User: The target is a sterol-binding domain protein from Dethiobacter alkaliphilus, and the binder is a nanobody, numbered sequentially along its chain.

Target: MDVTDFLPQVMEILDEISDDLTDMNAVFQLELKNTQTETYQLKITAGKSKWAEGTPFAATCTIKISVKDFRDLMQGKMNPTVALLTGKVKIQGDRKQLQKLQSILKKHYRDVPEIF

Starting binder: QVQLQESGGGLVQAGGSLRLSCAASGGTSSLIRMGWFRQAPGKEREFVAASYPVLGLGYYADSVRGRFTISRDNAKNTVYLEMNSLKPEDTAVYYCAAAPNPRRSRRSSKGFDFWGQGTQVTVSS

Where is the site?

Model: It centers on the target's helix carrying Phe6, Gln9, Glu12, Ile13, Asp15 and Glu16, with Met74 and the loop from Tyr109 to Pro113 nearby. The binder approaches mainly through CDR2, flanked by CDR1 and CDR3. All structures and binding outcomes here are computed from models, not measured.

User: Would L31Y/L55I be a gain or a loss for binding?

Model: A predicted loss. In the parent sequence, the best design so far, CDR1 Leu31 rests against the target's Met1, Asp5 and Phe6, and CDR2 Leu55 against its Met74 and Pro113. The mutant has no reliable placement, and either replacement could be responsible.

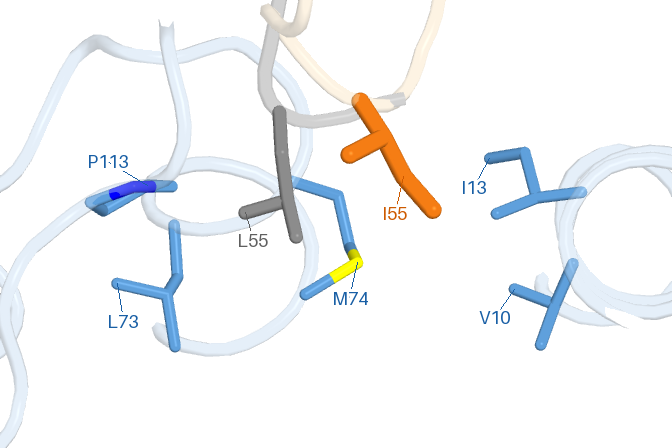
L55I overlaid on the parent's pose near Met74 and Pro113, with the old side chain gray, the new orange and target residues blue. Only one of the repeated predictions is pictured each time, with dashes for its possible hydrogen bonds; the description keeps to bonds found in a majority of the models.

User: Does G58P weaken the interaction?

Model: Yes, it is predicted to. CDR2 Gly58 makes a main-chain hydrogen bond with the target's Arg110. Proline lacks an amide hydrogen and restricts the backbone, which may explain why the mutant docks uncertainly.

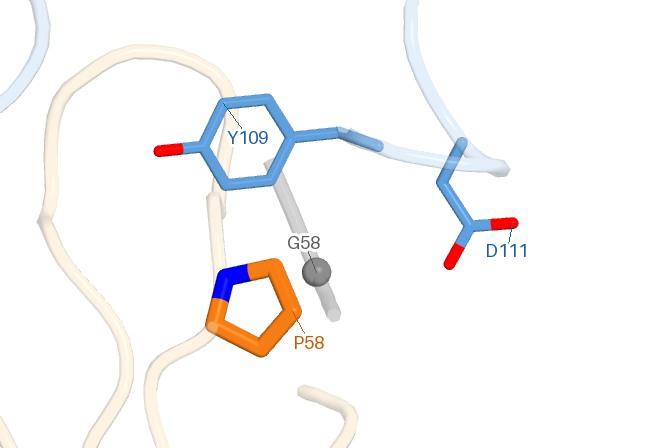
G58P beside the target's Tyr109 and Asp111.

User: Does the R33V/Y52G mutant still hold onto the target as well?

Model: No, its predicted hold is far poorer. CDR1 Arg33 forms a salt bridge with the target's Glu12, while CDR2 Tyr52 covers Glu12, Ile13 and Tyr109. Charge and ring disappear together, so their effects cannot be separated, and no dependable pose emerges.

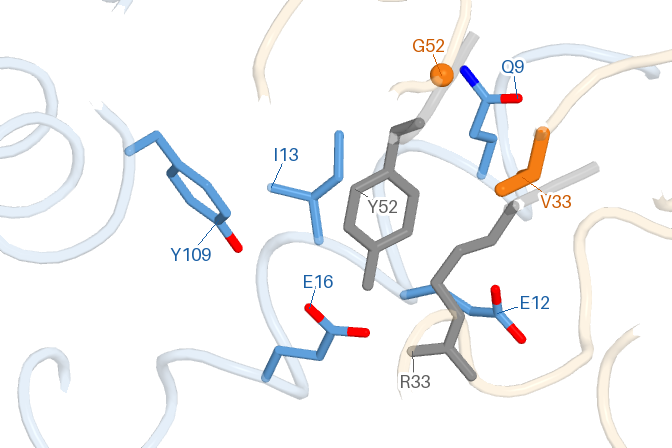
R33V/Y52G near the target's Glu12, Ile13 and Tyr109.

User: Would Y52W likely compromise the binder's hold?

Model: Unlikely; the modeled hold tightens greatly. Trp52 keeps tyrosine's partners, reaches the target's Gln9 and Glu16, and hydrogen-bonds to Glu12. The larger ring probably covers the helix better. The binder's Arg106 adds a salt bridge to target Asp15, although binder residues 58 to 60 lose contacts with target Tyr109 and Arg110. This mutant becomes the parent sequence.

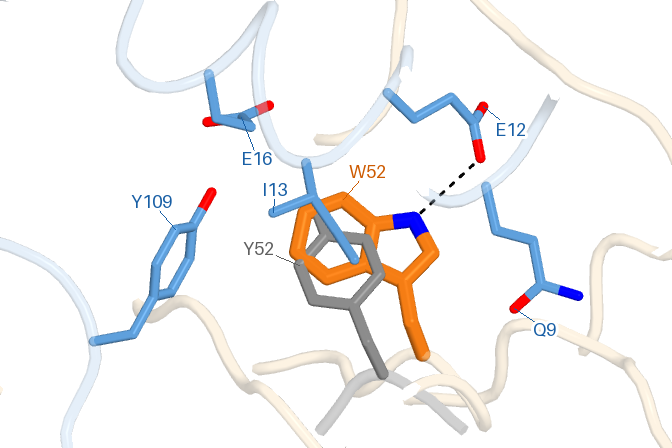
Y52W among the target's Gln9, Glu12, Ile13, Glu16 and Tyr109.

User: Does R106K/D113Q render the binder less effective?

Model: Yes, far less in the prediction. CDR3 Arg106 lies along the target's Glu12, Asp15 and Glu16, pairing with the charges of Asp15 and Glu16. Lysine keeps the Asp15 salt bridge but loses the Glu16 one. The binder's position 113 makes no stable contact either way, so suspicion falls on lysine, without proof from this pair.

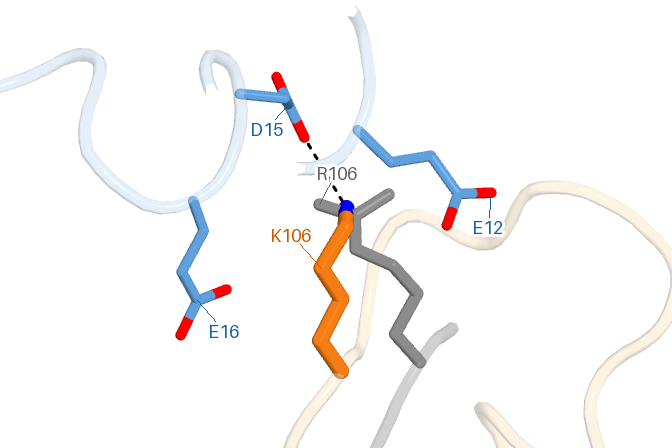
R106K beside the target's Glu12, Asp15 and Glu16.

User: Does the binder bind better with R106S?

Model: No, predicted binding is far worse. Serine hydrogen-bonds to the target's Glu16 but is too short and neutral to replace arginine's salt bridges. The binder's Trp52 also loses its hydrogen bond to target Glu12, suggesting the effect spreads into CDR2.

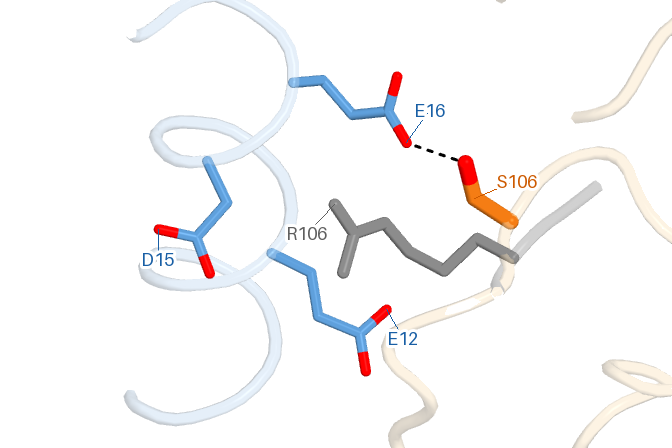
R106S near the target's Glu12, Asp15 and Glu16.

User: Is W52E/R103Y a gain or a loss?

Model: A large predicted loss, with no trustworthy pose. The binder trades Trp52 for a negative charge facing the target's Glu12 and Glu16, which plausibly repel it. CDR3 Arg103, whose contact with Glu12 is a backbone hydrogen bond, changes too, so the blame is uncertain.

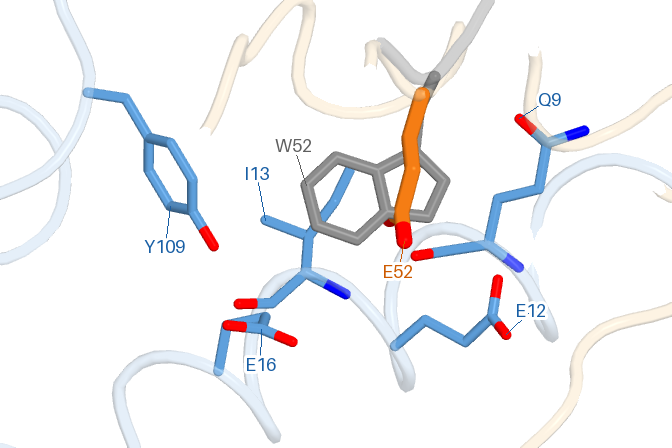
W52E overlaid on the parent's pose near the target's Glu12, Ile13 and Glu16.

User: Does R106K/F112Y weaken the interaction?

Model: Yes, it is expected to weaken greatly. Lysine again replaces the arginine facing the target's acidic patch, while the binder's CDR3 Phe112 has no lasting target contact to lose. The mutant's placement is too uncertain to reveal new contacts.

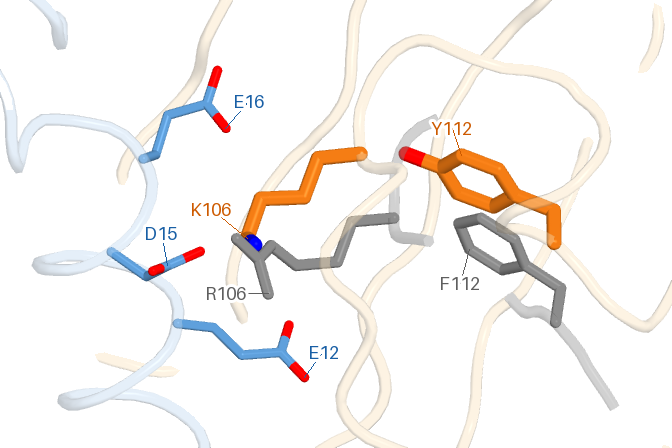
R106K/F112Y with the target's Glu12, Asp15 and Glu16.

User: With R106K alone, does the binder hold on as well as before?

Model: No, far less well in the model. The salt bridge to the target's Glu16 is again missing, and this replacement suffices for a large loss. Positive charge alone seems inadequate: arginine's broad guanidinium group can probably span neighboring carboxylates where lysine's amine cannot.

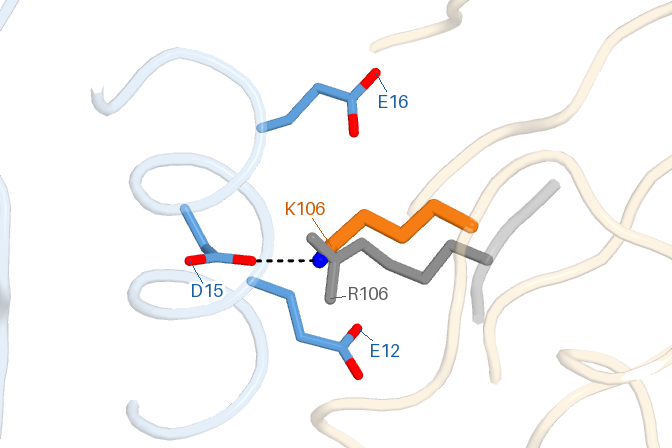
R106K alone beside the target's Glu12, Asp15 and Glu16.

User: Would I32G/D113Q likely compromise the hold?

Model: Unlikely; the predicted hold stays about the same. Neither binder position steadily touches the target, before or after. The binder's Leu31 loses contacts with target Met1, Asp5 and Gln9, while its Pro53 gains one with Met1, so this edge seems adaptable. The parent sequence is unchanged.

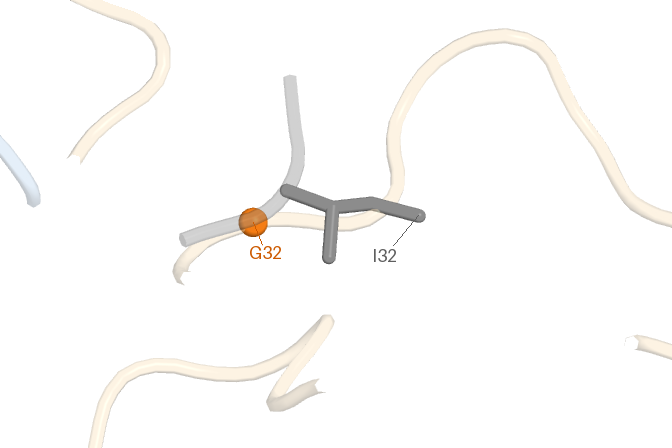
I32G, with no target residue close enough to draw.

User: Does P53L/R103T render the binder less effective?

Model: No, it is predicted to be more effective. CDR2 Pro53 rests on the target's Gln9, whereas Leu53 reaches Met1 and makes a backbone hydrogen bond to Gln9. Thr103 keeps arginine's backbone bond to target Glu12. The binder's Ile32 now meets Gln9 as Leu31 withdraws. Leucine's reach may help, but neither replacement can take sole credit. Both enter the parent sequence.

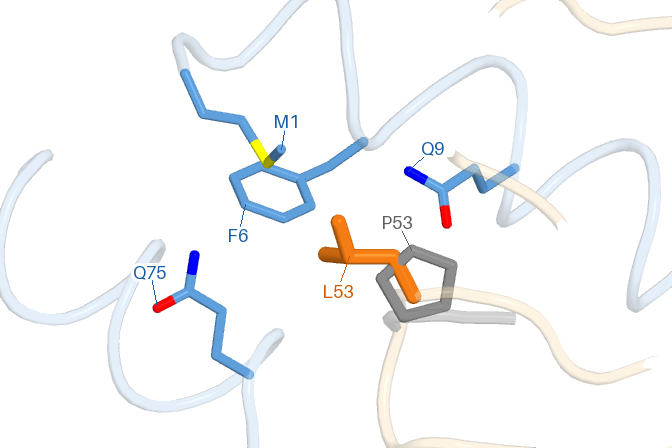
P53L near the target's Met1, Phe6 and Gln9.

User: Does the binder bind better with L55R/R107A?

Model: No, far worse by prediction. Arg55 keeps contact with the target's Met74 and adds hydrogen bonds to the backbone of Leu73 and Met78, but gives up leucine's contact with Pro113. In CDR3, Ala107 loses arginine's salt bridge to target Glu16. Either loss could outweigh the new bonds.

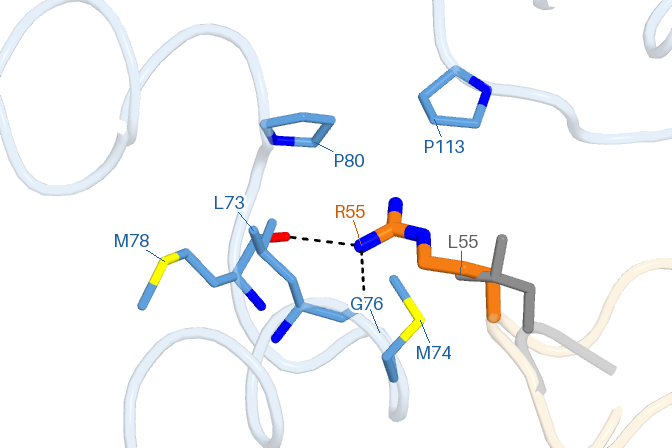
L55R near the target's Leu73, Met74, Met78 and Pro113.

User: Would R106N be a gain or a loss?

Model: A large predicted loss. Neutral asparagine only grazes the target's Glu12 and Glu16, and the binder's Trp52 loses its hydrogen bond to Glu12. The binder's Arg104 picks up a salt bridge to target Asp15, but this apparently cannot compensate.

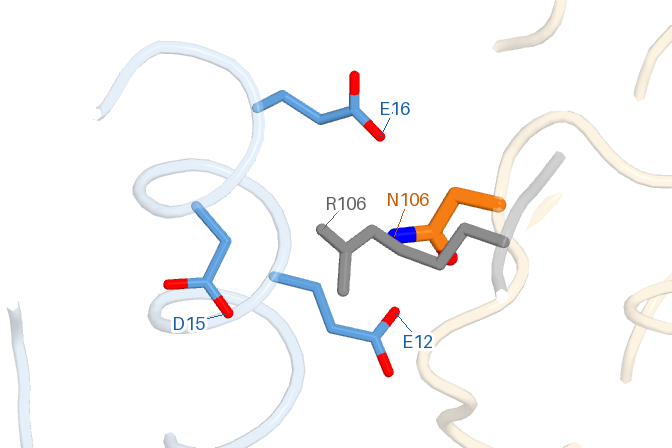
R106N near the target's Glu12, Asp15 and Glu16.

User: Does L53V weaken the interaction?

Model: Yes, greatly in the model. Valine misses the target's Met1 and merely brushes Gln9, without leucine's backbone hydrogen bond. The binder's Val54 and Leu55 also slip off target Ile13 and Pro113, respectively. A shorter side chain branching near the backbone seems to unsettle CDR2.

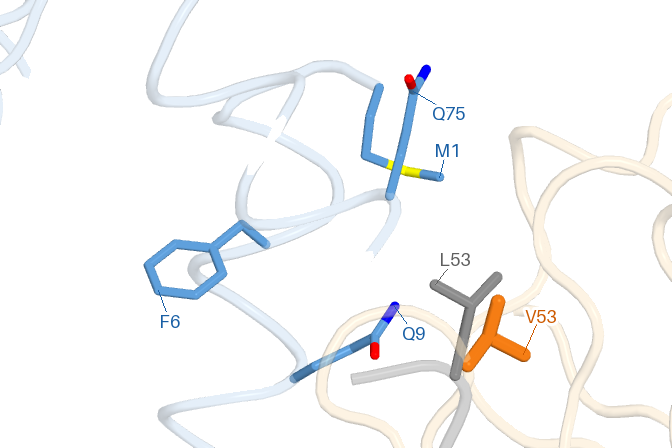
L53V near the target's Met1, Phe6 and Gln9.

User: Does the L57I mutant still hold on as well?

Model: No, its computed hold is far weaker. Like leucine, isoleucine at this CDR2 position sits against the target's Ile13 and Tyr109, and the only contact lost is between binder Leu55 and target Pro113. Shape may matter, but the contacts do not explain so large a drop.

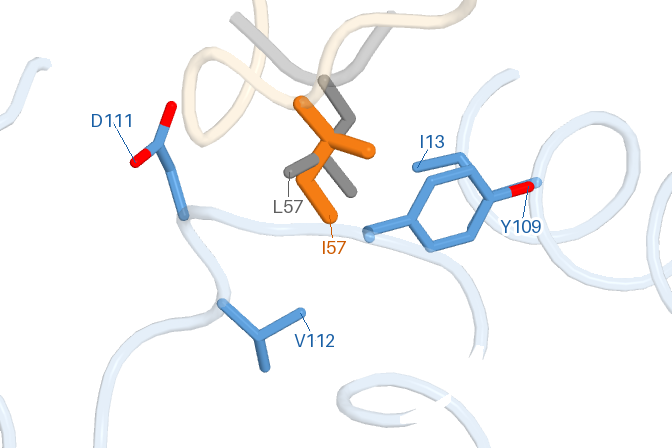
L57I beside the target's Ile13 and Tyr109.

User: Would R33T/L57F likely compromise the hold?

Model: Yes, the prediction is a severe loss. Threonine cannot reproduce Arg33's salt bridge to the target's Glu12, and phenylalanine may crowd leucine's place against target Ile13 and Tyr109. With both changed and no reliable pose, the cause remains open.

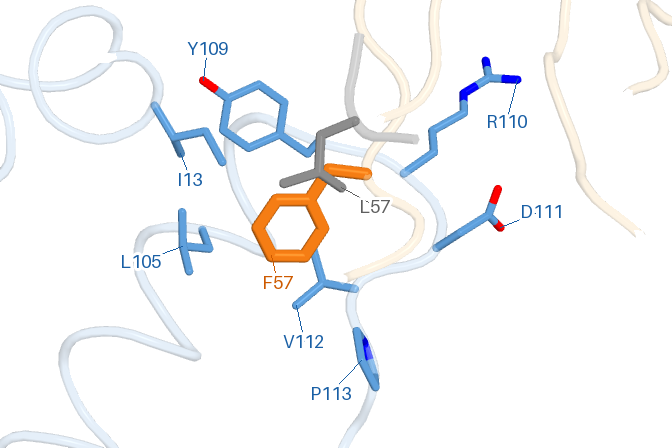
L57F near the target's Ile13, Tyr109 and Val112.

User: Does G58L render the binder less effective?

Model: Yes, far less effective by prediction, with uncertain docking. The binder's Gly58 now only skims the target's Tyr109. Since proline also fares poorly here, the loop may need glycine's small size or backbone freedom.

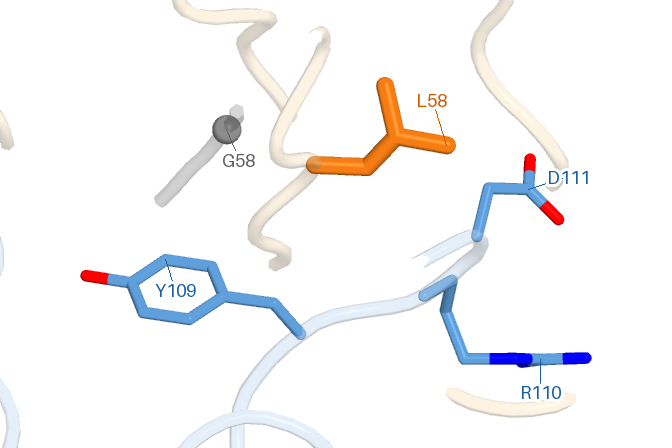
G58L near the target's Tyr109, Arg110 and Asp111.

User: Which design is best overall?

Model: The one carrying Y52W/P53L/R103T. It is predicted to bind far better than the starting binder, and its interface is modeled with confidence.

Final binder: QVQLQESGGGLVQAGGSLRLSCAASGGTSSLIRMGWFRQAPGKEREFVAASWLVLGLGYYADSVRGRFTISRDNAKNTVYLEMNSLKPEDTAVYYCAAAPNPTRSRRSSKGFDFWGQGTQVTVSS

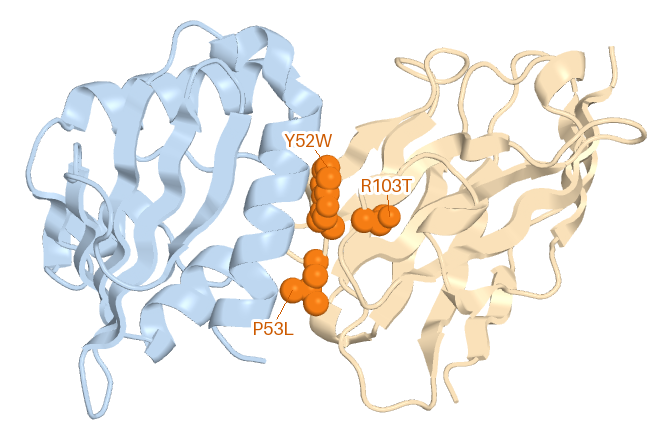
The final complex, with the target pale blue, the binder pale orange and side chains that differ from the start as orange spheres.

User: What does this target want from a binder?

Model: The predictions favor a hydrophobic CDR2 bordered by arginines. The binder's Trp52 covers the target helix from Gln9 to Glu16. Leu53 reaches target Met1, Val54 meets Phe6 and Ile13, Leu55 rests on Met74 and Pro113, and Leu57 on Ile13 and Tyr109. Position 58 does best as glycine.

Against the target's acidic patch, the clearest preference is for binder Arg106, spanning Asp15 and Glu16. Binder Arg33 and Arg107 pair with target Glu12 and Glu16, though their value is less certain because neither is replaced alone. Binder position 103 contacts through its backbone and accepts threonine.

The predictions disfavor lysine, serine or asparagine at binder position 106, valine at 53, isoleucine at 57, and proline or leucine at 58. Removing the ring at 52 also looks unfavorable, though it is seen only in paired replacements. Even conservative swaps can be costly here, so side-chain shape appears to matter alongside charge and hydrophobicity.